Student: A loop phenylalanine, just after a proline, stands out at this site on our target, a bacterial GIY-YIG domain-containing protein.

The target sequence is: MSYKLNFDKPLEFKPQYFKGLSGVVGIYFIFMKKKKVTYPFRDSKLIYIGMSEKKTNSIASRLSDHYNGKSSNLGLQNYQKITDLMFTYLNFSIIQSIWKYRIEDFESYLLLDFVREFGVYPICNNKTGFPELGEGYEGIVTVDWNYFN

The starting minibinder, 72 residues long, is: QLSPEYQSYLAELKEAAANNDKEGEFEIMRRVFKAMRADPNPSREERVIVHEELMKILTPEEYKQPAEAFLQ

Co-folded model of the target and the binder:
């Protein structure tokens, strides 16, 4: 049985939209408002997939650090300077309802699925190689990547 | 499962890699990416198979260099 993962209404990548996410853990997605990356297999607005596992370093904290240039992610800083960004997120309780493994395995699943659909990691995810997933994860979740068209 | 077009590209890529023909590898990869991009929303299974076959021929770094050349 495959769970179809859908995303909520996009939010502008601005501090007023981060503060409601204090104490929220999960996966967040940063994408361009109007522009697309020409990925090898298919275009997407999506530029970054990030994770928060601790309420003391919540999605709000992570987004704020990216926004204020306090993270080590130079790619996000550069994109923020040249175009408007949006974000969306999946809180941990939603993830737990469909994913019985660790949250970092779900992040790896999403990254691998993105690579399969678009050909490489999101352009601001600074990773080498490709994520490794064990057997049994395939087909558990169907991601609506069209959300980021 | 894999269409003849992709089978042909993979065979050409194997030969180019065996001959250390880096310009040929890049051009063949360009053709693969163009073919994949021409097919809107379909063939997810085919994309997965093609990616898996490319990774048998190329290291992740050899794959990423031409793949990232398409990014803007």
């Amino acid at each position: 049985m495959s769970y179809k993962l859908n995303f909520d209404k996009p939010l502008e990548f601005k501090p007023q939209y981060f503060k409601g996410l204090s104490g929220v853990v999960g996966i967040y997605f940063i994408f361009m408002k109007k522009k697309k990356v020409t990925y090898p297999f298919r275009d997407s607005k999506l530029i970054y997939i990030g994770m928060s596992e601790k309420k003391t370093n919540s999605i709000a904290s992570r987004l704020s650090d990216h926004y204020n240039g306090k993270s080590s992610n130079l790619g996000l800083q550069n994109y923020q300077k040249i175009t408007d960004l949006m974000f969306t997120y999946l809180n941990f309780s939603i993830i737990q309802s469909i994913w019985k493994y660790r949250i970092e395995d779900f992040e790896s699943y999403l990254l691998l699925d993105f690579v399969r659909e678009f050909g490489v990691y999101p352009i601001c995810n600074n990773k080498t190689g490709f994520p490794e997933l064990g057997e049994g994860y395939e087909g558990i979740v169907t991601v609506d990547w069209n959300y980021f068209n | 499962q894999l269409s003849p077009e992709y089978q042909s590209y993979l065979a050409e890529l194997k030969e180019a890699a065996a001959n250390n023909d880096k310009e040929g590898e890049f051009e063949i990869m360009r053709r693969v990416f163009k073919a994949m991009r021409a097919d809107p929303n379909p063939s997810r299974e085919e994309r997965v198979i093609v990616h898996e076959e490319l990774m048998k021929i190329l290291t992740p770094e050899e794959y990423k260099q031409p793949a990232e050349a398409f990014l803007q």

What kind of evidence do we have?

Tutor: All the structures and binding effects here are predicted by computation, and none is measured. Each candidate is built on the best design so far, called the reference, and compared with it.

Student: What does F70→Q do in the binder's fourth helix?

Tutor: It ranks worse than the start. Neither design is placed reliably on the target, so contacts cannot explain the difference.

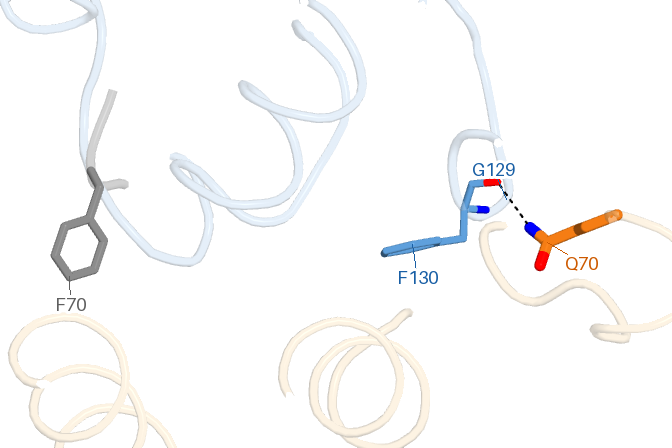
F70→Q, with the old binder laid onto the new pose, the old side chain gray, the new one orange, and target G129 and F130 blue. Here and below, any dashes link polar atoms that lie close in one sampled model; the text counts only contacts that most of the models share.

Student: And H51→F, in the third helix?

Tutor: The modelled interaction gets far stronger, and this becomes the reference. The binder now has a well-defined position, with its F51 against target F41, V115 and F130. A nonpolar ring probably suits that hydrophobic patch better than the more polar histidine.

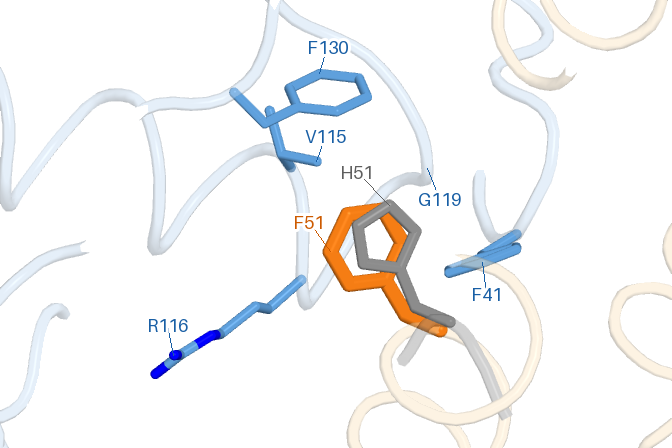
H51→F with target F41, V115, R116, G119 and F130.

Student: What about F70→Y?

Tutor: Predicted binding is essentially unchanged, so the reference keeps F70. Either ring rests against target T38 and P40, and the added hydroxyl appears to offer little.

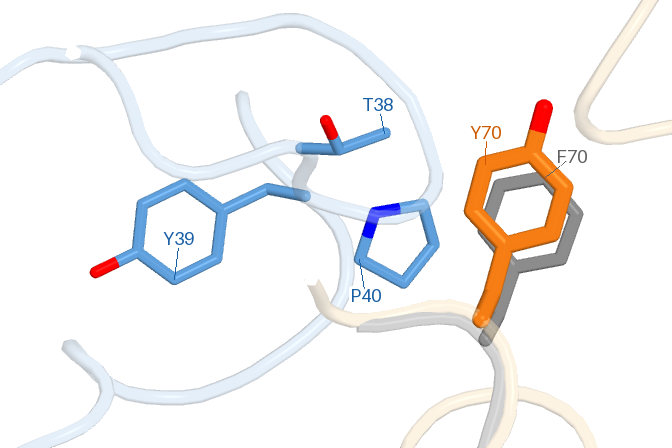
F70→Y with target T38, Y39 and P40.

Student: How does R47→L fare in the third helix?

Tutor: It ranks far worse. The arginine lies against target F41 and forms a salt bridge with target E117, whereas the leucine candidate has no dependable placement. That charge pairing seems to outweigh any repulsion from the target's nearby R42.

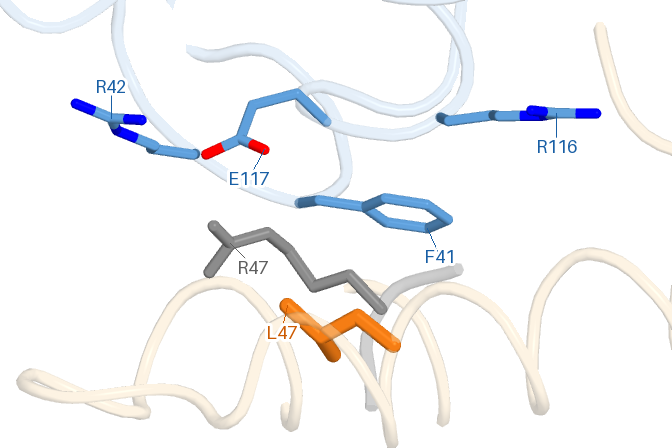
R47→L laid onto the earlier pose, with target F41, R42, R116 and E117.

Student: What happens with L71→K, in the binder's tail?

Tutor: Predicted binding is reduced. Leucine touches target Y39 and I123; lysine keeps Y39 but trades I123 for V120. Although binder F51 gains contact with target R116, a charge may be unwelcome among the tail's largely nonpolar partners.

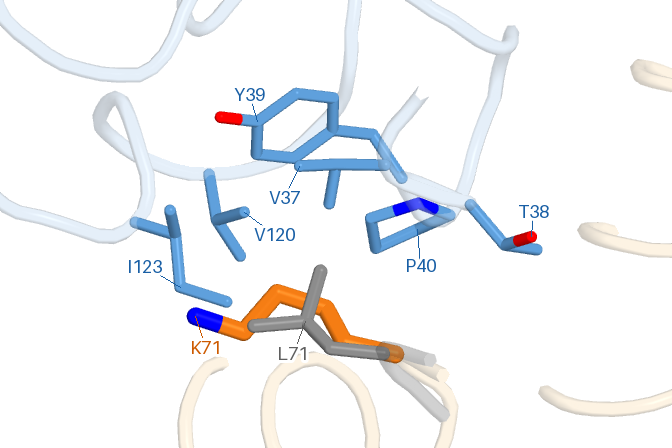
L71→K with target Y39, P40, V120 and I123.

Student: Suppose F33→V, E52→Q and Q72→S come together?

Tutor: The modelled interaction gets much weaker, and the binder's position becomes uncertain. In the reference, second-helix F33 meets target P40 and F41, third-helix E52 has no steady partner, and terminal Q72 makes a backbone hydrogen bond with target T38. Losing the ring could matter, but the three effects cannot be separated.

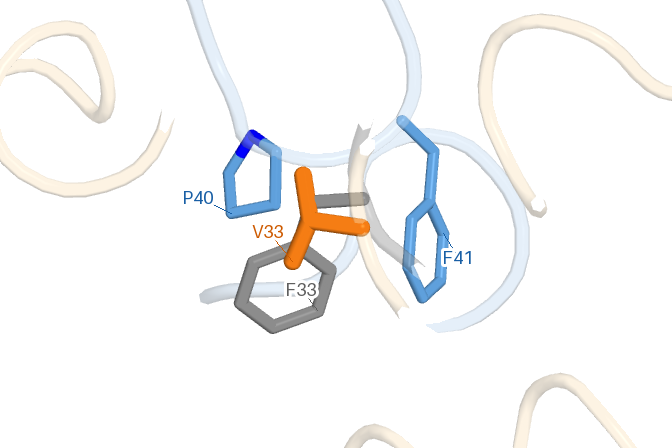
F33→V with target P40 and F41.

Student: What does M36→F do in the second helix?

Tutor: It is predicted to weaken binding. Both side chains touch target F41, and binder M55 gains contact with target L133, so the contacts offer no clear cause. Flexible methionine may fit better than a rigid ring.

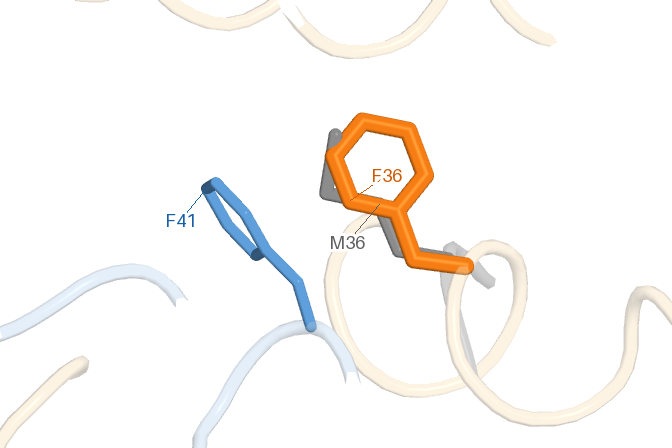
M36→F with target F41.

Student: And P60→A, in the fourth helix?

Tutor: That candidate ranks far worse. Proline sits against target G129 and F130, while alanine leaves the binder without a reliable placement. The proline ring may both supply a snug surface and shape the start of its helix.

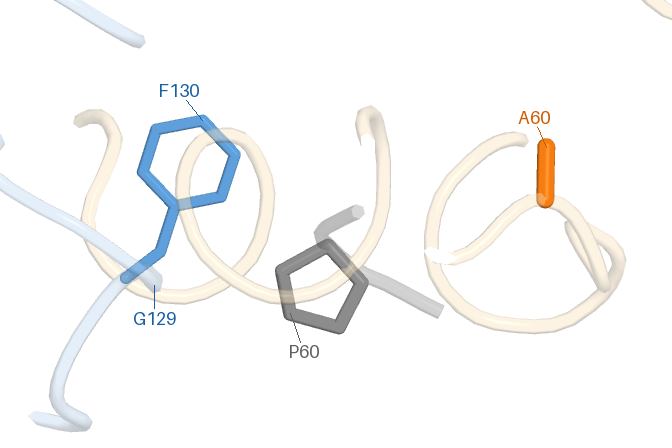
P60→A laid onto the earlier pose, with target G129 and F130.

Student: How about R37→I, in the second helix?

Tutor: Predicted binding is about the same, and R37 stays. Arginine touches target T38, P40 and F41, hydrogen bonds to the target's Y39 backbone and pairs with its D43. Isoleucine loses both polar links and lies against target T38, P40 and R42. Gains elsewhere may compensate: binder F51 reaches target R116, and binder K64 bonds to the target's G129 backbone.

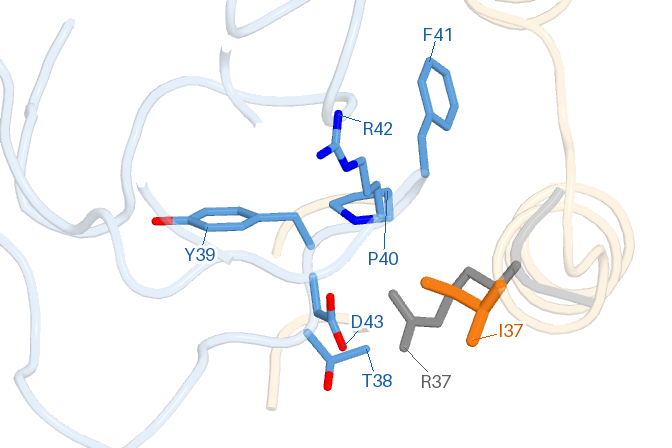
R37→I with target residues T38 through D43.

Student: What does F33→H do by itself?

Tutor: The modelled interaction gets weaker. Histidine still meets target P40 and F41, but binder F70 loses target P40 while binder F51 gains target R116. A smaller, more polar ring is probably a poorer match for this nonpolar stretch of loop.

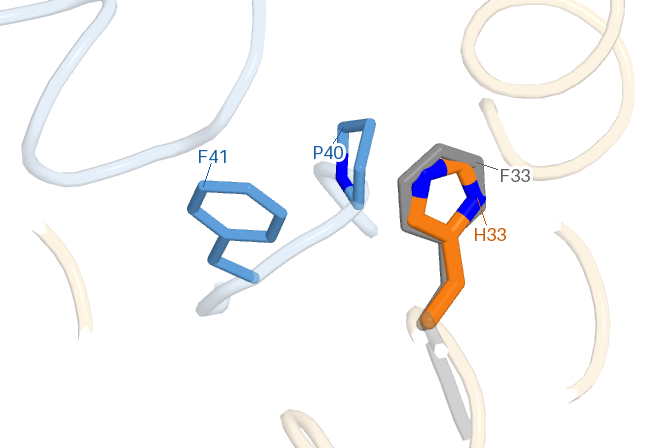
F33→H with target P40 and F41.

Student: And V50→I, in the third helix?

Tutor: It ranks better and joins F51 in the reference. Neither valine nor isoleucine touches the target steadily, yet binder F51 gains target R116 and binder L71 gains target V120. The effect is presumably indirect, perhaps through packing within the binder.

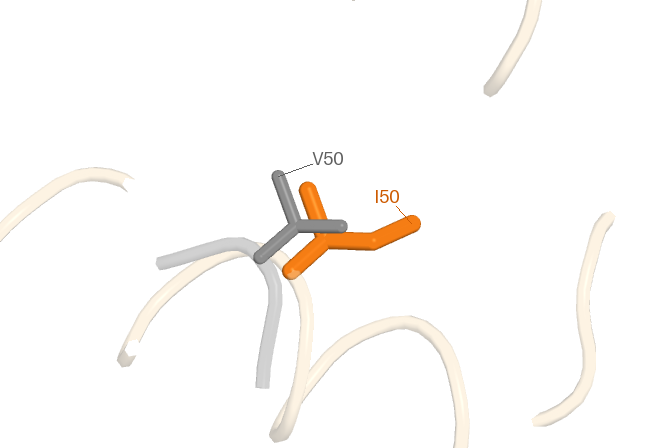
V50→I, with no target residue near enough to draw.

Student: What comes of combining F33→H, R37→A and R47→I?

Tutor: Predicted binding is greatly reduced, and no trustworthy pose remains. The substitutions remove the arginines that pair with target D43 and E117 and alter the ring against target P40 and F41. Earlier candidates make binder positions 33 and 47 plausible causes, though their shares are unknown.

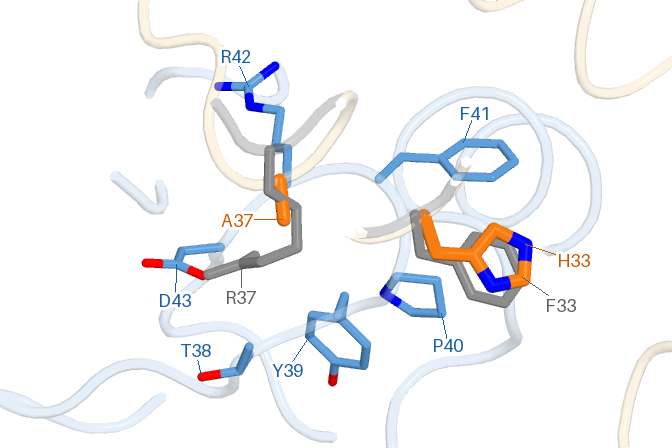
R37→A and F33→H laid onto the earlier pose, with target residues T38 through D43.

Student: How does L71→M compare?

Tutor: It is predicted to strengthen binding and is carried forward. Methionine keeps leucine's contacts with target Y39 and V120 and adds target P40, while binder P60 picks up target G129 again. Set beside the lysine result, this suggests that a long, flexible side chain helps here if it is nonpolar.

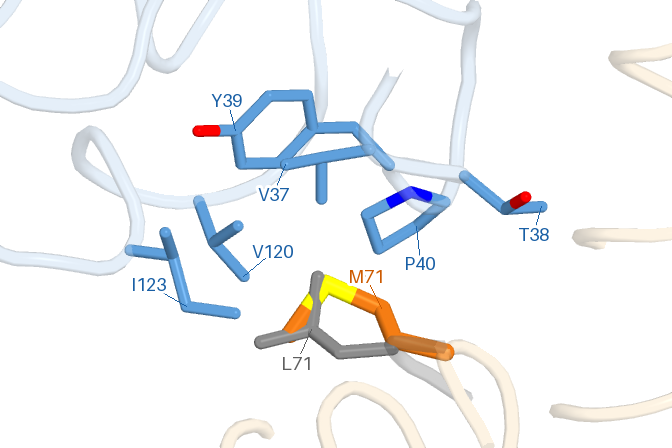
L71→M with target Y39, P40, V120 and I123.

Student: And M36→A, back in the second helix?

Tutor: The modelled interaction gets far weaker. Alanine still touches target F41, but its lone methyl group presumably covers much less of the ring. Since phenylalanine also ranks worse, this position seems to need both reach and flexibility.

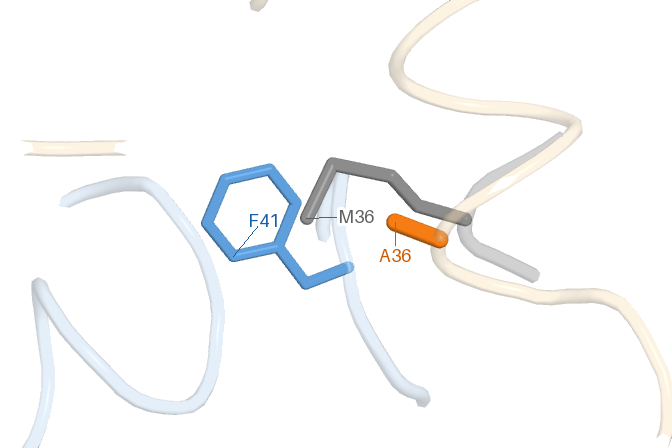
M36→A with target F41.

Student: What about F33→W, R44→H and E52→D together?

Tutor: Predicted binding is improved, and all three enter the reference. Tryptophan keeps the contacts with target P40 and F41. In the third helix, H44 hydrogen bonds to target E117, replacing arginine's salt bridges with target D113 and E117. Binder D52 forms a salt bridge with target R116, which glutamate only grazes. Binder R47 also gains contact with target R42, and binder K64 bonds to the target backbone at K127 and G129. No single substitution can take the credit.

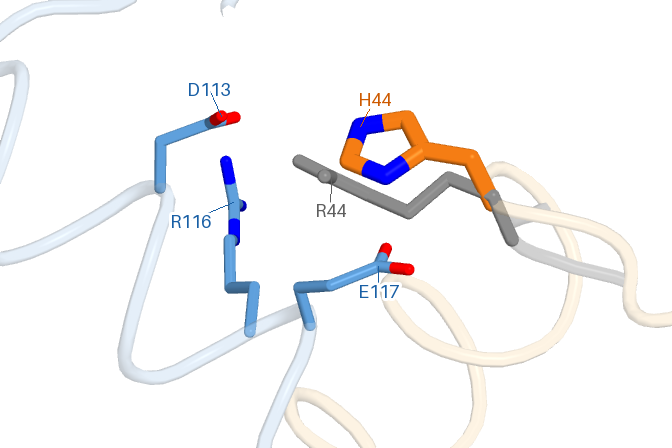
R44→H with target D113, R116 and E117.

Student: What does K64→M do in the fourth helix?

Tutor: It ranks far worse. Lysine lies along target Y121 and F130 while making those backbone hydrogen bonds. Methionine touches target V120 and F130 but cannot make the bonds, and binder D52 also loses its salt bridge with target R116. The lysine's amino group probably helps hold the binder against this loop.

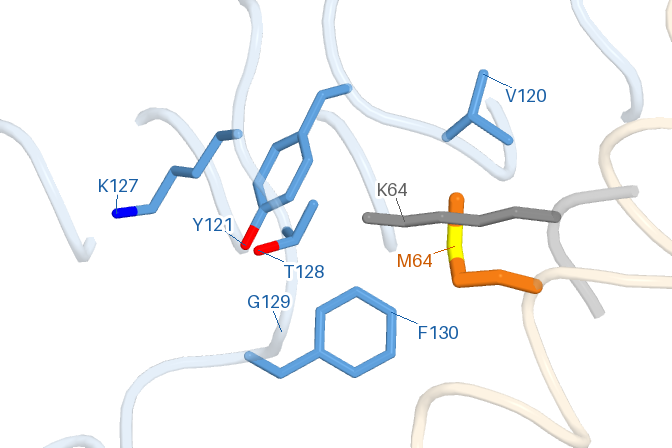
K64→M with target V120, Y121 and K127 through F130.

Student: And its neighbour, Y63→F?

Tutor: Predicted binding is sharply reduced, leaving the binder's placement uncertain. Tyrosine rests against target G119 and F130 and hydrogen bonds to the G119 backbone. Phenylalanine lacks only the hydroxyl, so that bond looks important.

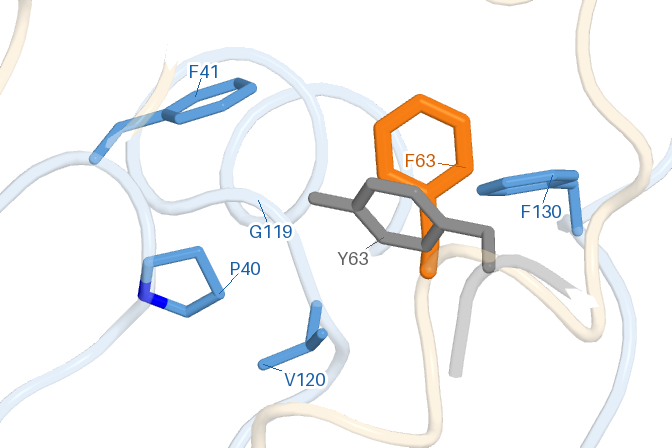
Y63→F with target P40, F41, G119, V120 and F130.

Student: How does D52→A fare?

Tutor: It is predicted to weaken binding greatly. The salt bridge with target R116 disappears, and alanine finds no steady partner, which suggests the charge pair contributes substantially.

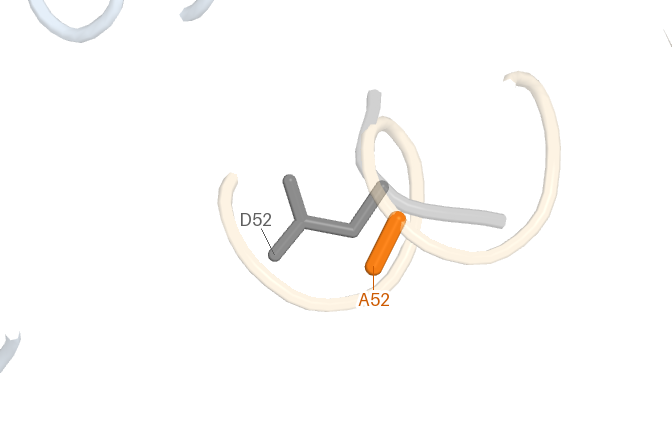
D52→A, with the old binder laid onto the new pose and no target residue near enough to draw.

Student: Which design is best overall?

Tutor: The one carrying F33→W, R44→H, V50→I, H51→F, E52→D and L71→M. It ranks far better than the start, and its interface is predicted with confidence.

Its sequence is: QLSPEYQSYLAELKEAAANNDKEGEFEIMRRVWKAMRADPNPSHEERVIIFDELMKILTPEEYKQPAEAFMQ

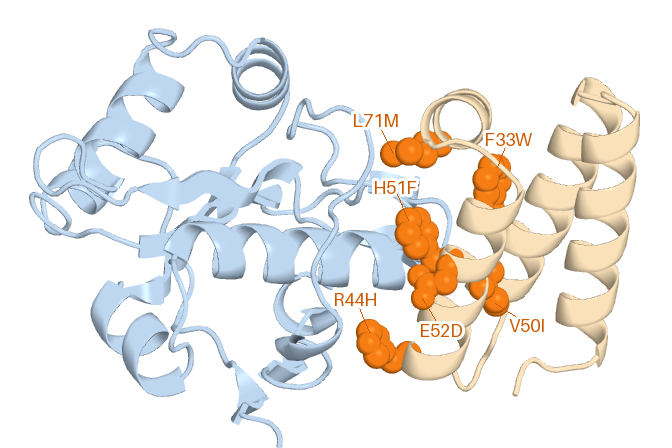
The whole final complex, with the target pale blue, the binder pale orange and the side chains that differ from the start as orange spheres.

Student: So what does this target want from a binder?

Tutor: The predictions favor nonpolar cover around target P40, F41 and F130. On the binder, that means phenylalanine at 51, a large aromatic ring at 33, methionine at 36 and 71, and proline at 60, with isoleucine at 50 apparently helping indirectly. They also favor specific polar links: binder R47 to target E117, binder D52 to target R116, and binder Y63 and K64 to the target's loop backbone.

Binder position 37 tolerates isoleucine, and 70 tolerates tyrosine. The predictions argue against histidine at 33 or 51, lysine at 71, a tiny or rigid side chain at 36, and trading the polar groups at 47, 52, 63 or 64 for nonpolar ones.